Nanobody mutations against a Mytilus UspA domain-containing protein

The target is a UspA domain-containing protein from Mytilus, possibly a single domain of it: MAGTGKLVLISVDGSKHADYALEFYAKQIKAPGDKLTLLHIPQLYSMKDASPGIMQDLMQKMKAGADEMKARYVAKMAELGLQGDVQIGFGDPGEQICAFAAKTHAAIIIMGTRGLGAIRRTIMGSVSDYVLHHSHVPVLICHN

The starting nanobody, numbered sequentially like the target, is: EVQLVESGGGLVQAGGSLRLSCVASGIDLDGYMLAWYRQPPGNERDWVATIVGGILYYADSVKGRFTVSRDNAKNTLYLQMNSLEPEDTATYYCWDFQTDIWGQGTLVTVSS

Predicted starting complex, target first:
């Protein structure tokens, strides 16, 4: 049935927690007709007082990393039997995830509890905490 | 499809000012990384400034003289260039990080 599926947004960052969230969606949440978007927001590096050559090299490295992340998650979706889109966003991750979900009318945001740089003393990373408290659409936090 | 169109270039006397515009379509500036580059005559493109997530970065050669701003309602990125010097003479380009798309450029000529 065309046009009846929901838009699912999954935040990914290469961490085991993001991979678990994607696997959980594939196994437990996925429904016929779902439209899947994976959103990755790269961490920004300090660019203070960069010379043109240093800035160009930094931006090239960021581009290569973003392309690699896209390729990784395209491959991961294929392994899980999923079809979807991988998008790269920029800015503060929590704010950008919420904004993207609102703009695209996502039915749900799915994410892991923590990311690559998670603090050991907490069960929830700062990005997932922000999204849970600021999102205007339902949020599923996958604890593994 | 992403399109970037620069405008606002022209001839200006040293010490003068110009404001360049980059009108974007097919992208939302609030979530994107955009940059200004310039290509002086006979040289390679040099980085000028970057905006990413509301954070602004400038090349040392333009810091304090150039200012980037945006108007999300018009989906437009601006480059305000003050205290222009003959060395600022170049074709100025807007570049989108995600799509690797460049605008067609706008020529700025600063006469001494």
């Amino acid at each position: 049935m065309a046009g009846t599926g929901k838009l699912v947004l999954i935040s990914v960052d290469g961490s085991k927690h993001a991979d678990y969230a994607l696997e959980f969606y594939a196994k437990q949440i996925k429904a016929p007709g779902d439209k899947l978007t994976l959103l990755h927001i790269p961490q920004l590096y300090s660019m203070k007082d960069a010379s043109p050559g240093i800035m160009q090299d930094l931006m090239q490295k960021m581009k290569a990393g973003a392309d690699e992340m896209k390729a990784r998650y395209v491959a991961k979706m294929a392994e899980l039997g999923l079809q979807g889109d991988v998008q790269i966003g920029f800015g503060d991750p929590g704010e950008q995830i919420c904004a993207f979900a609102a703009k695209t009318h996502a039915a749900i945001i799915i994410m892991g509890t923590r990311g690559l740089g998670a603090i050991r003393r907490t069960i929830m990373g700062s990005v997932s905490d922000y999204v849970l408290h600021h999102s205007h659409v339902p949020v599923l936090i996958c604890h593994n | 499809e992403v399109q970037l169109v620069e405008s606002g270039g022209g001839l200006v006397q040293a010490g003068g000012s110009l404001r360049l515009s980059c009108v974007a379509s097919g992208i939302d500036l609030d979530g994107y990384m955009l940059a200004w580059y310039r290509q002086p005559p006979g040289n390679e493109r040099d980085w000028v400034a970057t905006i990413v997530g509301g954070i602004l970065y400038y090349a040392d050669s333009v810091k304090g003289r150039f200012t980037v701003s945006r108007d999300n309602a018009k989906n437009t990125l601006y480059l305000q260039m003050n205290s222009l010097e003959p060395e600022d003479t170049a074709t100025y380009y807007c570049w989108d990080f995600q799509t690797d798309i460049w605008g067609q450029g706008t020529l700025v000529t600063v006469s001494s």

All the structures and effects we discuss come from computation, not from experiment.

We begin with two mutations in the nanobody's CDR2, G to A at position 53 and I to R at position 55. Their original contacts are unknown, since the starting design cannot be placed reliably. Predicted binding is improved, and this becomes our template, the design that further trials build on and are compared with. A53 rests against target F90, while R55 finds no lasting partner. The added methyl group may help seat the loop, though neither mutation is tested alone.

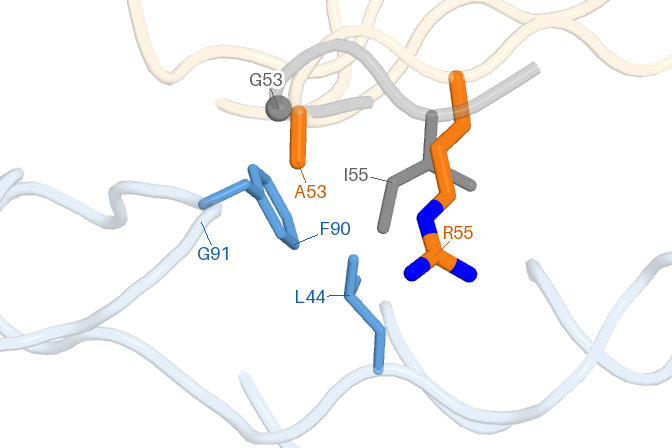
G to A at position 53 and I to R at position 55 near target L44, F90 and G91, with old side chains gray, new ones orange and target residues blue. Each close-up shows one of several predicted models, with close polar atoms joined by dashes; the text follows the consensus of the predictions, so the two can differ.

Next come G to A at position 31 in CDR1 and F to M at position 97 in CDR3. G31 makes a backbone-to-backbone hydrogen bond with target F90. F97 lies against target M62, K63, A66 and F90, and its backbone hydrogen-bonds to K63. Predicted affinity falls sharply. No dependable pose emerges, so contacts cannot tell us why.

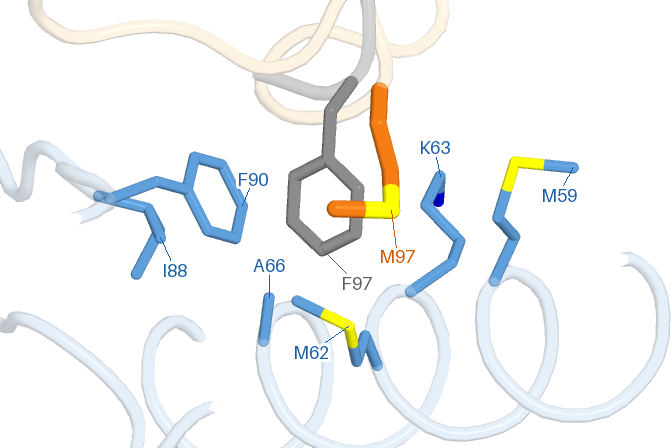
F to M at position 97, with target M62, K63, A66 and F90.

Now we combine F to M at position 97 with Y to R at position 32 and T to S at position 99. Y32 hydrogen-bonds to target Q87, while T99 has no regular partner. Predicted binding is greatly improved, giving a new template. M97 stays against target K63 and F90, R32 only grazes Q87 and F90, and S99 remains free. Nearby, binder D100 gains a salt bridge to target K63. Perhaps replacing the rigid ring lets those charges meet, but the three mutations share the credit.

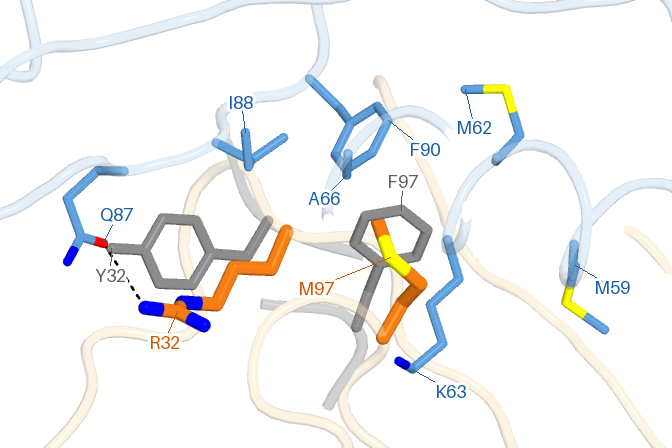
F to M at position 97 and Y to R at position 32, with target K63, Q87 and F90.

On this template we try G to Y at position 31 and V to F at position 52. G31 has its backbone bond to target F90, and V52 sits against target L44 and F90. The pair is predicted to be very damaging. Y31 trades that bond for contact with target Q96 and A99. F52 additionally reaches target M47 and M62, but binder Y57 loses M47. The added rings probably crowd out useful contacts.

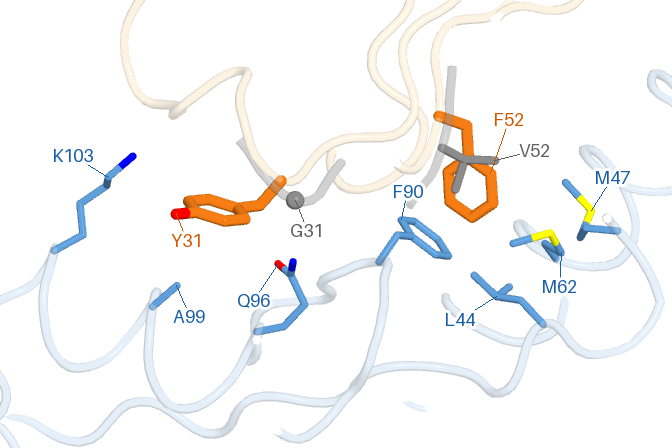
G to Y at position 31 and V to F at position 52, with target M47, F90 and Q96.

We then take G to H at position 31 with Y to N at position 57. Here the F90 backbone bond is in play, along with the CDR2 tyrosine's contacts with target M47 and M55. Predicted affinity falls steeply. The nanobody docks differently, H31 brushing target Q96 and N57 meeting K48. A small polar amide is probably a poor substitute for a ring against methionines.

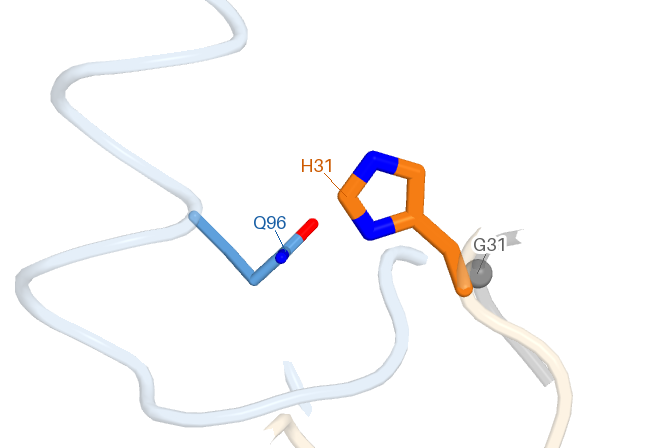
G to H at position 31, with target Q96.

This trial makes G to P at position 31, T to S at position 50 and Y to F at position 57. These residues meet target F90, M59, and the M47 and M55 pair, respectively. Predicted binding is greatly reduced, with no reliable pose. Proline restricts the backbone and serine lacks threonine's methyl group, and either might matter.

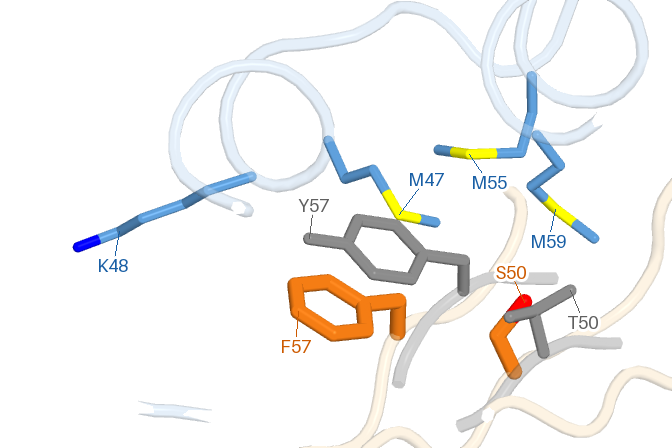
T to S at position 50 and Y to F at position 57, with target M47, M55 and M59.

Consider V to W at position 52, Y to H at position 57 and Q to N at position 98. V52 touches target L44 and F90, and Y57 the two methionines. Q98 lies against target I88 and hydrogen-bonds to its backbone. The combination is predicted to be severely damaging, and the placement becomes uncertain. Tryptophan may be too large, histidine too polar, or asparagine too short.

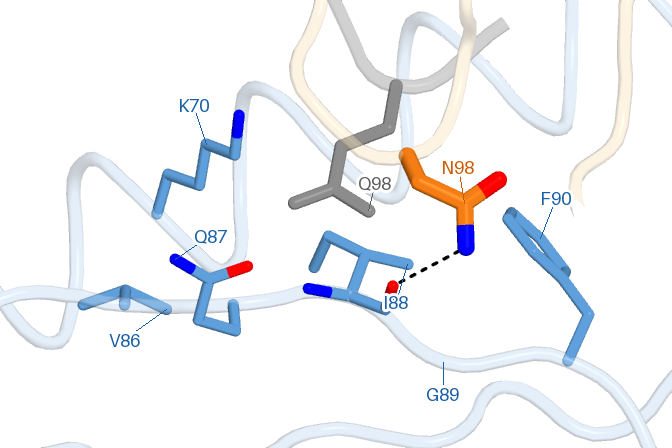
Q to N at position 98, with target Q87, I88 and G89.

In CDR1 we make D to Q at position 28 and D to T at position 30. D28 forms a salt bridge with target K103, which D30 just brushes. Predicted affinity falls. Q28 still lies against the lysine, but without a charge, and T30 makes no consistent contact. The likely cost is lost electrostatic attraction.

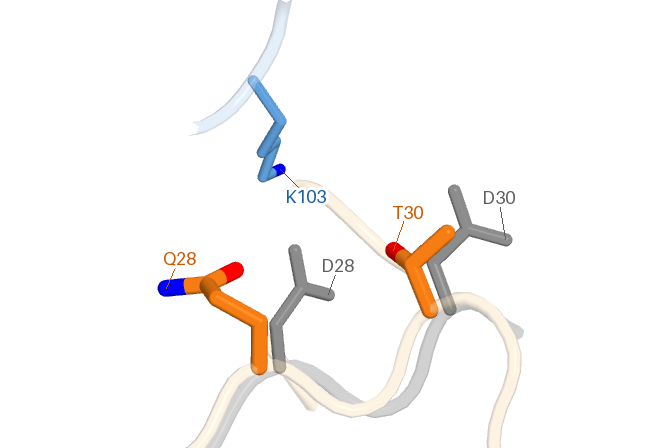
D to Q at position 28 and D to T at position 30, with target K103.

In CDR3 we try W to V at position 95 and D to T at position 100. W95 lightly touches target M59 and K63, and D100 forms the salt bridge to K63. Predicted binding is strongly reduced, leaving no trustworthy pose. Threonine cannot supply the negative charge, and losing the tryptophan may also unsettle the loop.

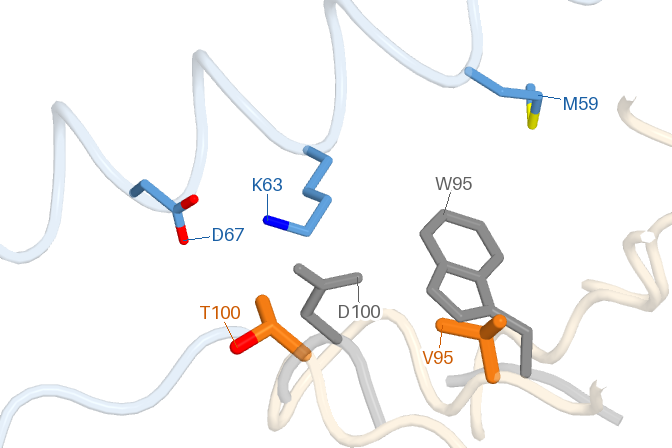
W to V at position 95 and D to T at position 100, with target M59 and K63.

Next are R to F at position 32 and Q to V at position 98. R32 grazes target Q87 and F90, while Q98 bonds to the target's I88 backbone. Predicted affinity drops a long way. F32 only skims F90, V98 contacts I88 and F90, and binder M97 gains target M62. Valine's side chain cannot hydrogen-bond, and the extra nonpolar contact apparently does not compensate.

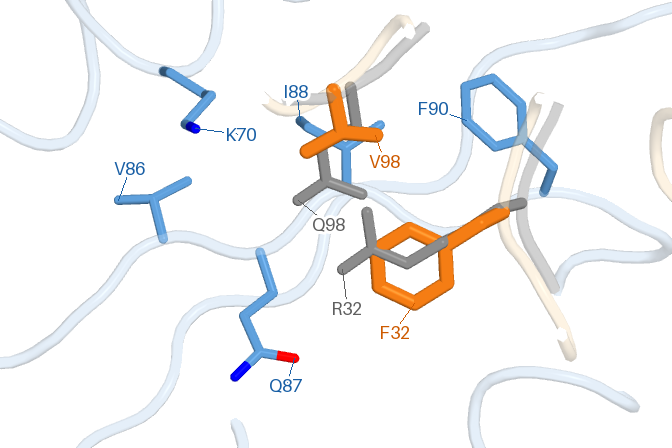
R to F at position 32 and Q to V at position 98, with target Q87, I88 and F90.

Now take G to D at position 31 and D to P at position 100, whose original residues bond to target F90 and K63, respectively. This is predicted to be highly damaging. D31 gains a salt bridge to target K103, and binder W95 settles against M59. However, the F90 backbone bond disappears and P100 hardly reaches K63, so the new contacts seem a poor exchange.

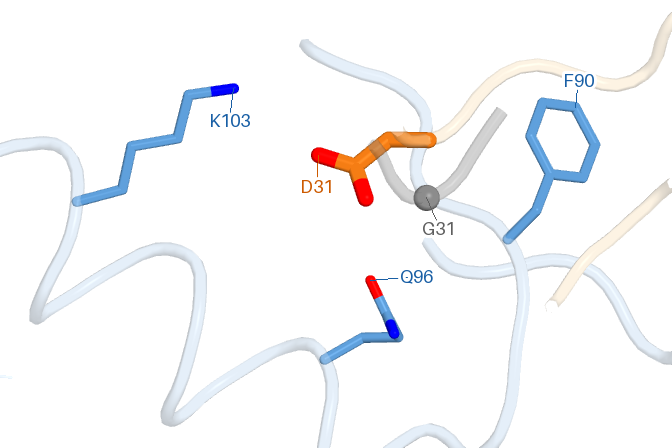
G to D at position 31, with target F90, Q96 and K103.

We move to Y to E at position 57 and Y to F at position 58. Y57 covers target M47 and M55, whereas Y58 has no persistent contact. Predicted binding is much reduced, and the pose shifts. E57 only brushes target S46, M47 and K48, and F58 stays free. Binder Y37 picks up target A50 and P52, and binder W47 moves from P52 to K48, but the D28 salt bridge and G31 backbone bond are lost. A charge probably suits the methionine surface badly.

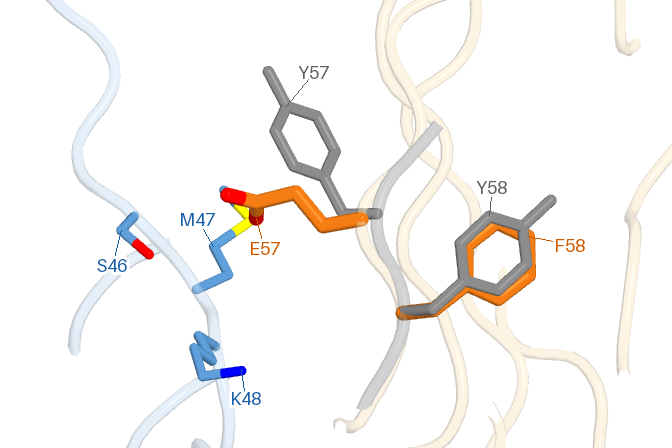
Y to E at position 57 and Y to F at position 58, with target S46, M47 and K48.

Here we make V to Y at position 52, Y to W at position 57 and W to L at position 95. The originals meet target L44 and F90, M47 and M55, and, lightly, M59 and K63. Predicted affinity falls heavily, and no clear pose remains. Two enlarged CDR2 side chains may overfill the interface, although position 95 could contribute.

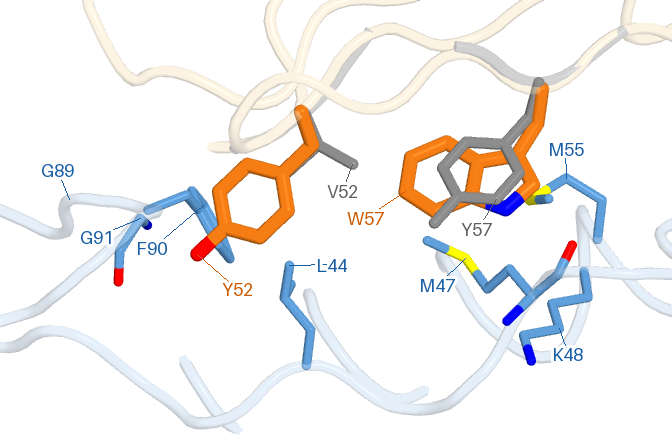
V to Y at position 52 and Y to W at position 57, with target L44, M47, M55 and F90.

We pair G to A at position 31 with D to G at position 100, again sites that bond to target F90 and K63. Predicted binding is sharply reduced, without a dependable placement. Every replacement of D100 so far accompanies a large loss, which suggests its charge matters, though none comes alone.

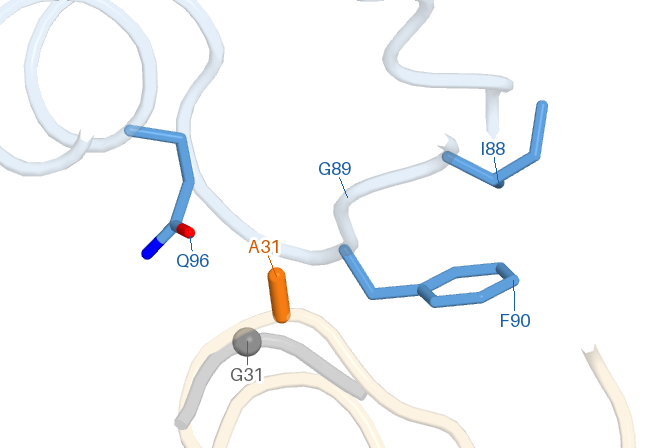
G to A at position 31, with target G89, F90 and Q96.

Then come G to S at position 31, beside target F90, and Y to F at position 57, against target M47 and M55. Predicted binding is essentially unchanged, and we keep the template. S31 preserves the backbone bond and F57 touches both methionines. Apparently a small side chain fits at 31, and here the ring suffices at 57.

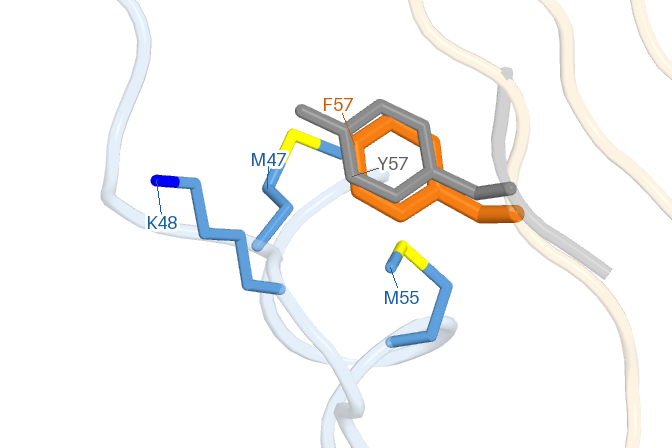
Y to F at position 57, with target M47, K48 and M55.

This trial joins V to Y at position 52 with A to G at position 53. V52 contacts target L44 and F90, and A53 skims those and G91. The mutations are predicted to be very damaging, and the pose is unresolved. As with the other rings at 52, crowding is plausible, but we also remove the methyl group at 53.

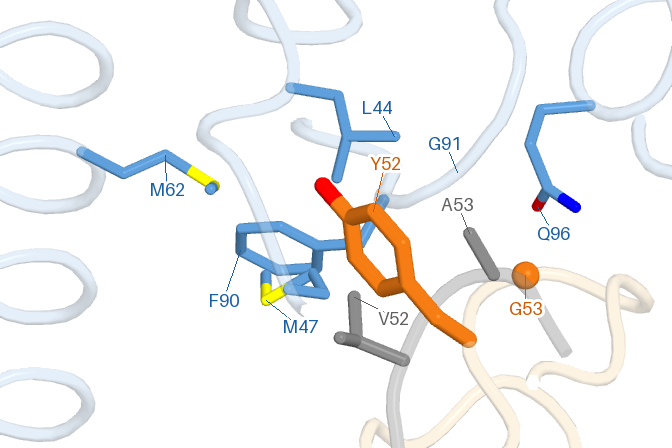
V to Y at position 52 and A to G at position 53, with target L44, F90 and G91.

Now we make G to A at position 31 and M to L at position 97. G31 bonds to the target's F90 backbone, and M97 touches target K63 and F90. Predicted affinity rises, and this becomes the template. A31 keeps the backbone bond, while L97 adds target M59 to the existing contacts. Branched leucine may fill this hydrophobic site better. Alanine accompanied two earlier losses, so its effect evidently depends on the surrounding residues.

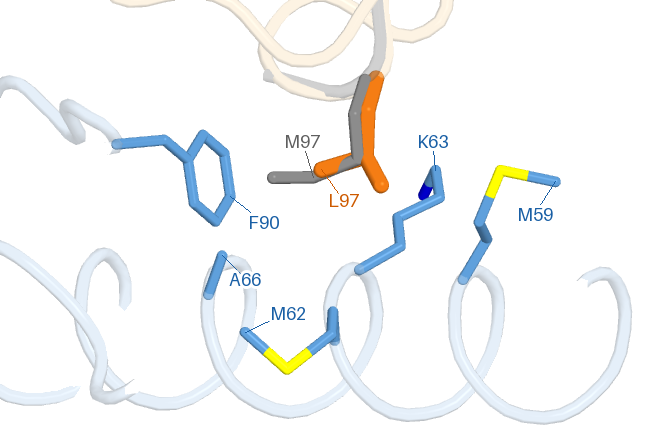
M to L at position 97, with target M59, K63 and F90.

From there we try Y to F at position 57 and L to F at position 97. In this template Y57 hydrogen-bonds to the target's M47 backbone as well as touching M47 and M55. L97 contacts target M59, K63 and F90. Predicted binding is greatly reduced. F57 keeps both methionines but loses the hydrogen bond. F97 recovers its earlier contacts, yet binder M33 loses target M47 and D100 loses its salt bridge. That bridge was also missing with F97 before, so the ring may interfere with it, although the lost hydroxyl could matter too.

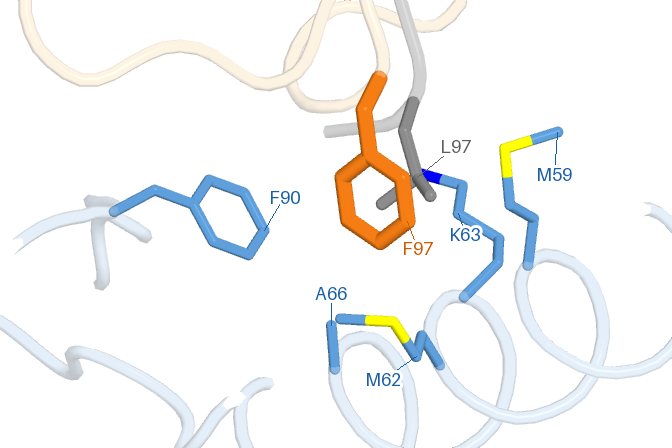
L to F at position 97, with target M62, K63, A66 and F90.

The best design overall is therefore the template carrying A31, R32, A53, R55, L97 and S99. It has a confidently modelled interface and far better predicted binding than the start: EVQLVESGGGLVQAGGSLRLSCVASGIDLDARMLAWYRQPPGNERDWVATIVAGRLYYADSVKGRFTVSRDNAKNTLYLQMNSLEPEDTATYYCWDLQSDIWGQGTLVTVSS

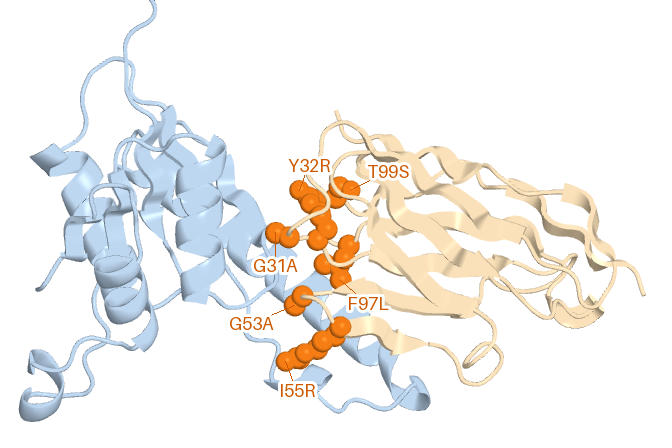
The whole final complex, with the target pale blue, the binder pale orange and side chains that differ from the start as orange spheres.

So what does this target want? The predictions favor hydrophobic cover for its methionine-rich surface and F90, supplied by binder M33, framework W47, T50, V52, Y57 and L97. They favor a compact side chain at 52, a tyrosine-sized ring at 57, and an aliphatic residue such as leucine at 97. Position 31 should stay small, preserving its backbone bond to target F90, and glutamine at 98 reaches the target's I88 backbone. Acidic side chains belong opposite the target's lysines, D28 and D30 at K103 and D100 at K63.

The predictions argue against bulk at 31 or 52, small polar or charged residues at 57, phenylalanine at 97, and removing those acids. Because the mutations always come in groups, these preferences remain inferences from the pattern across trials.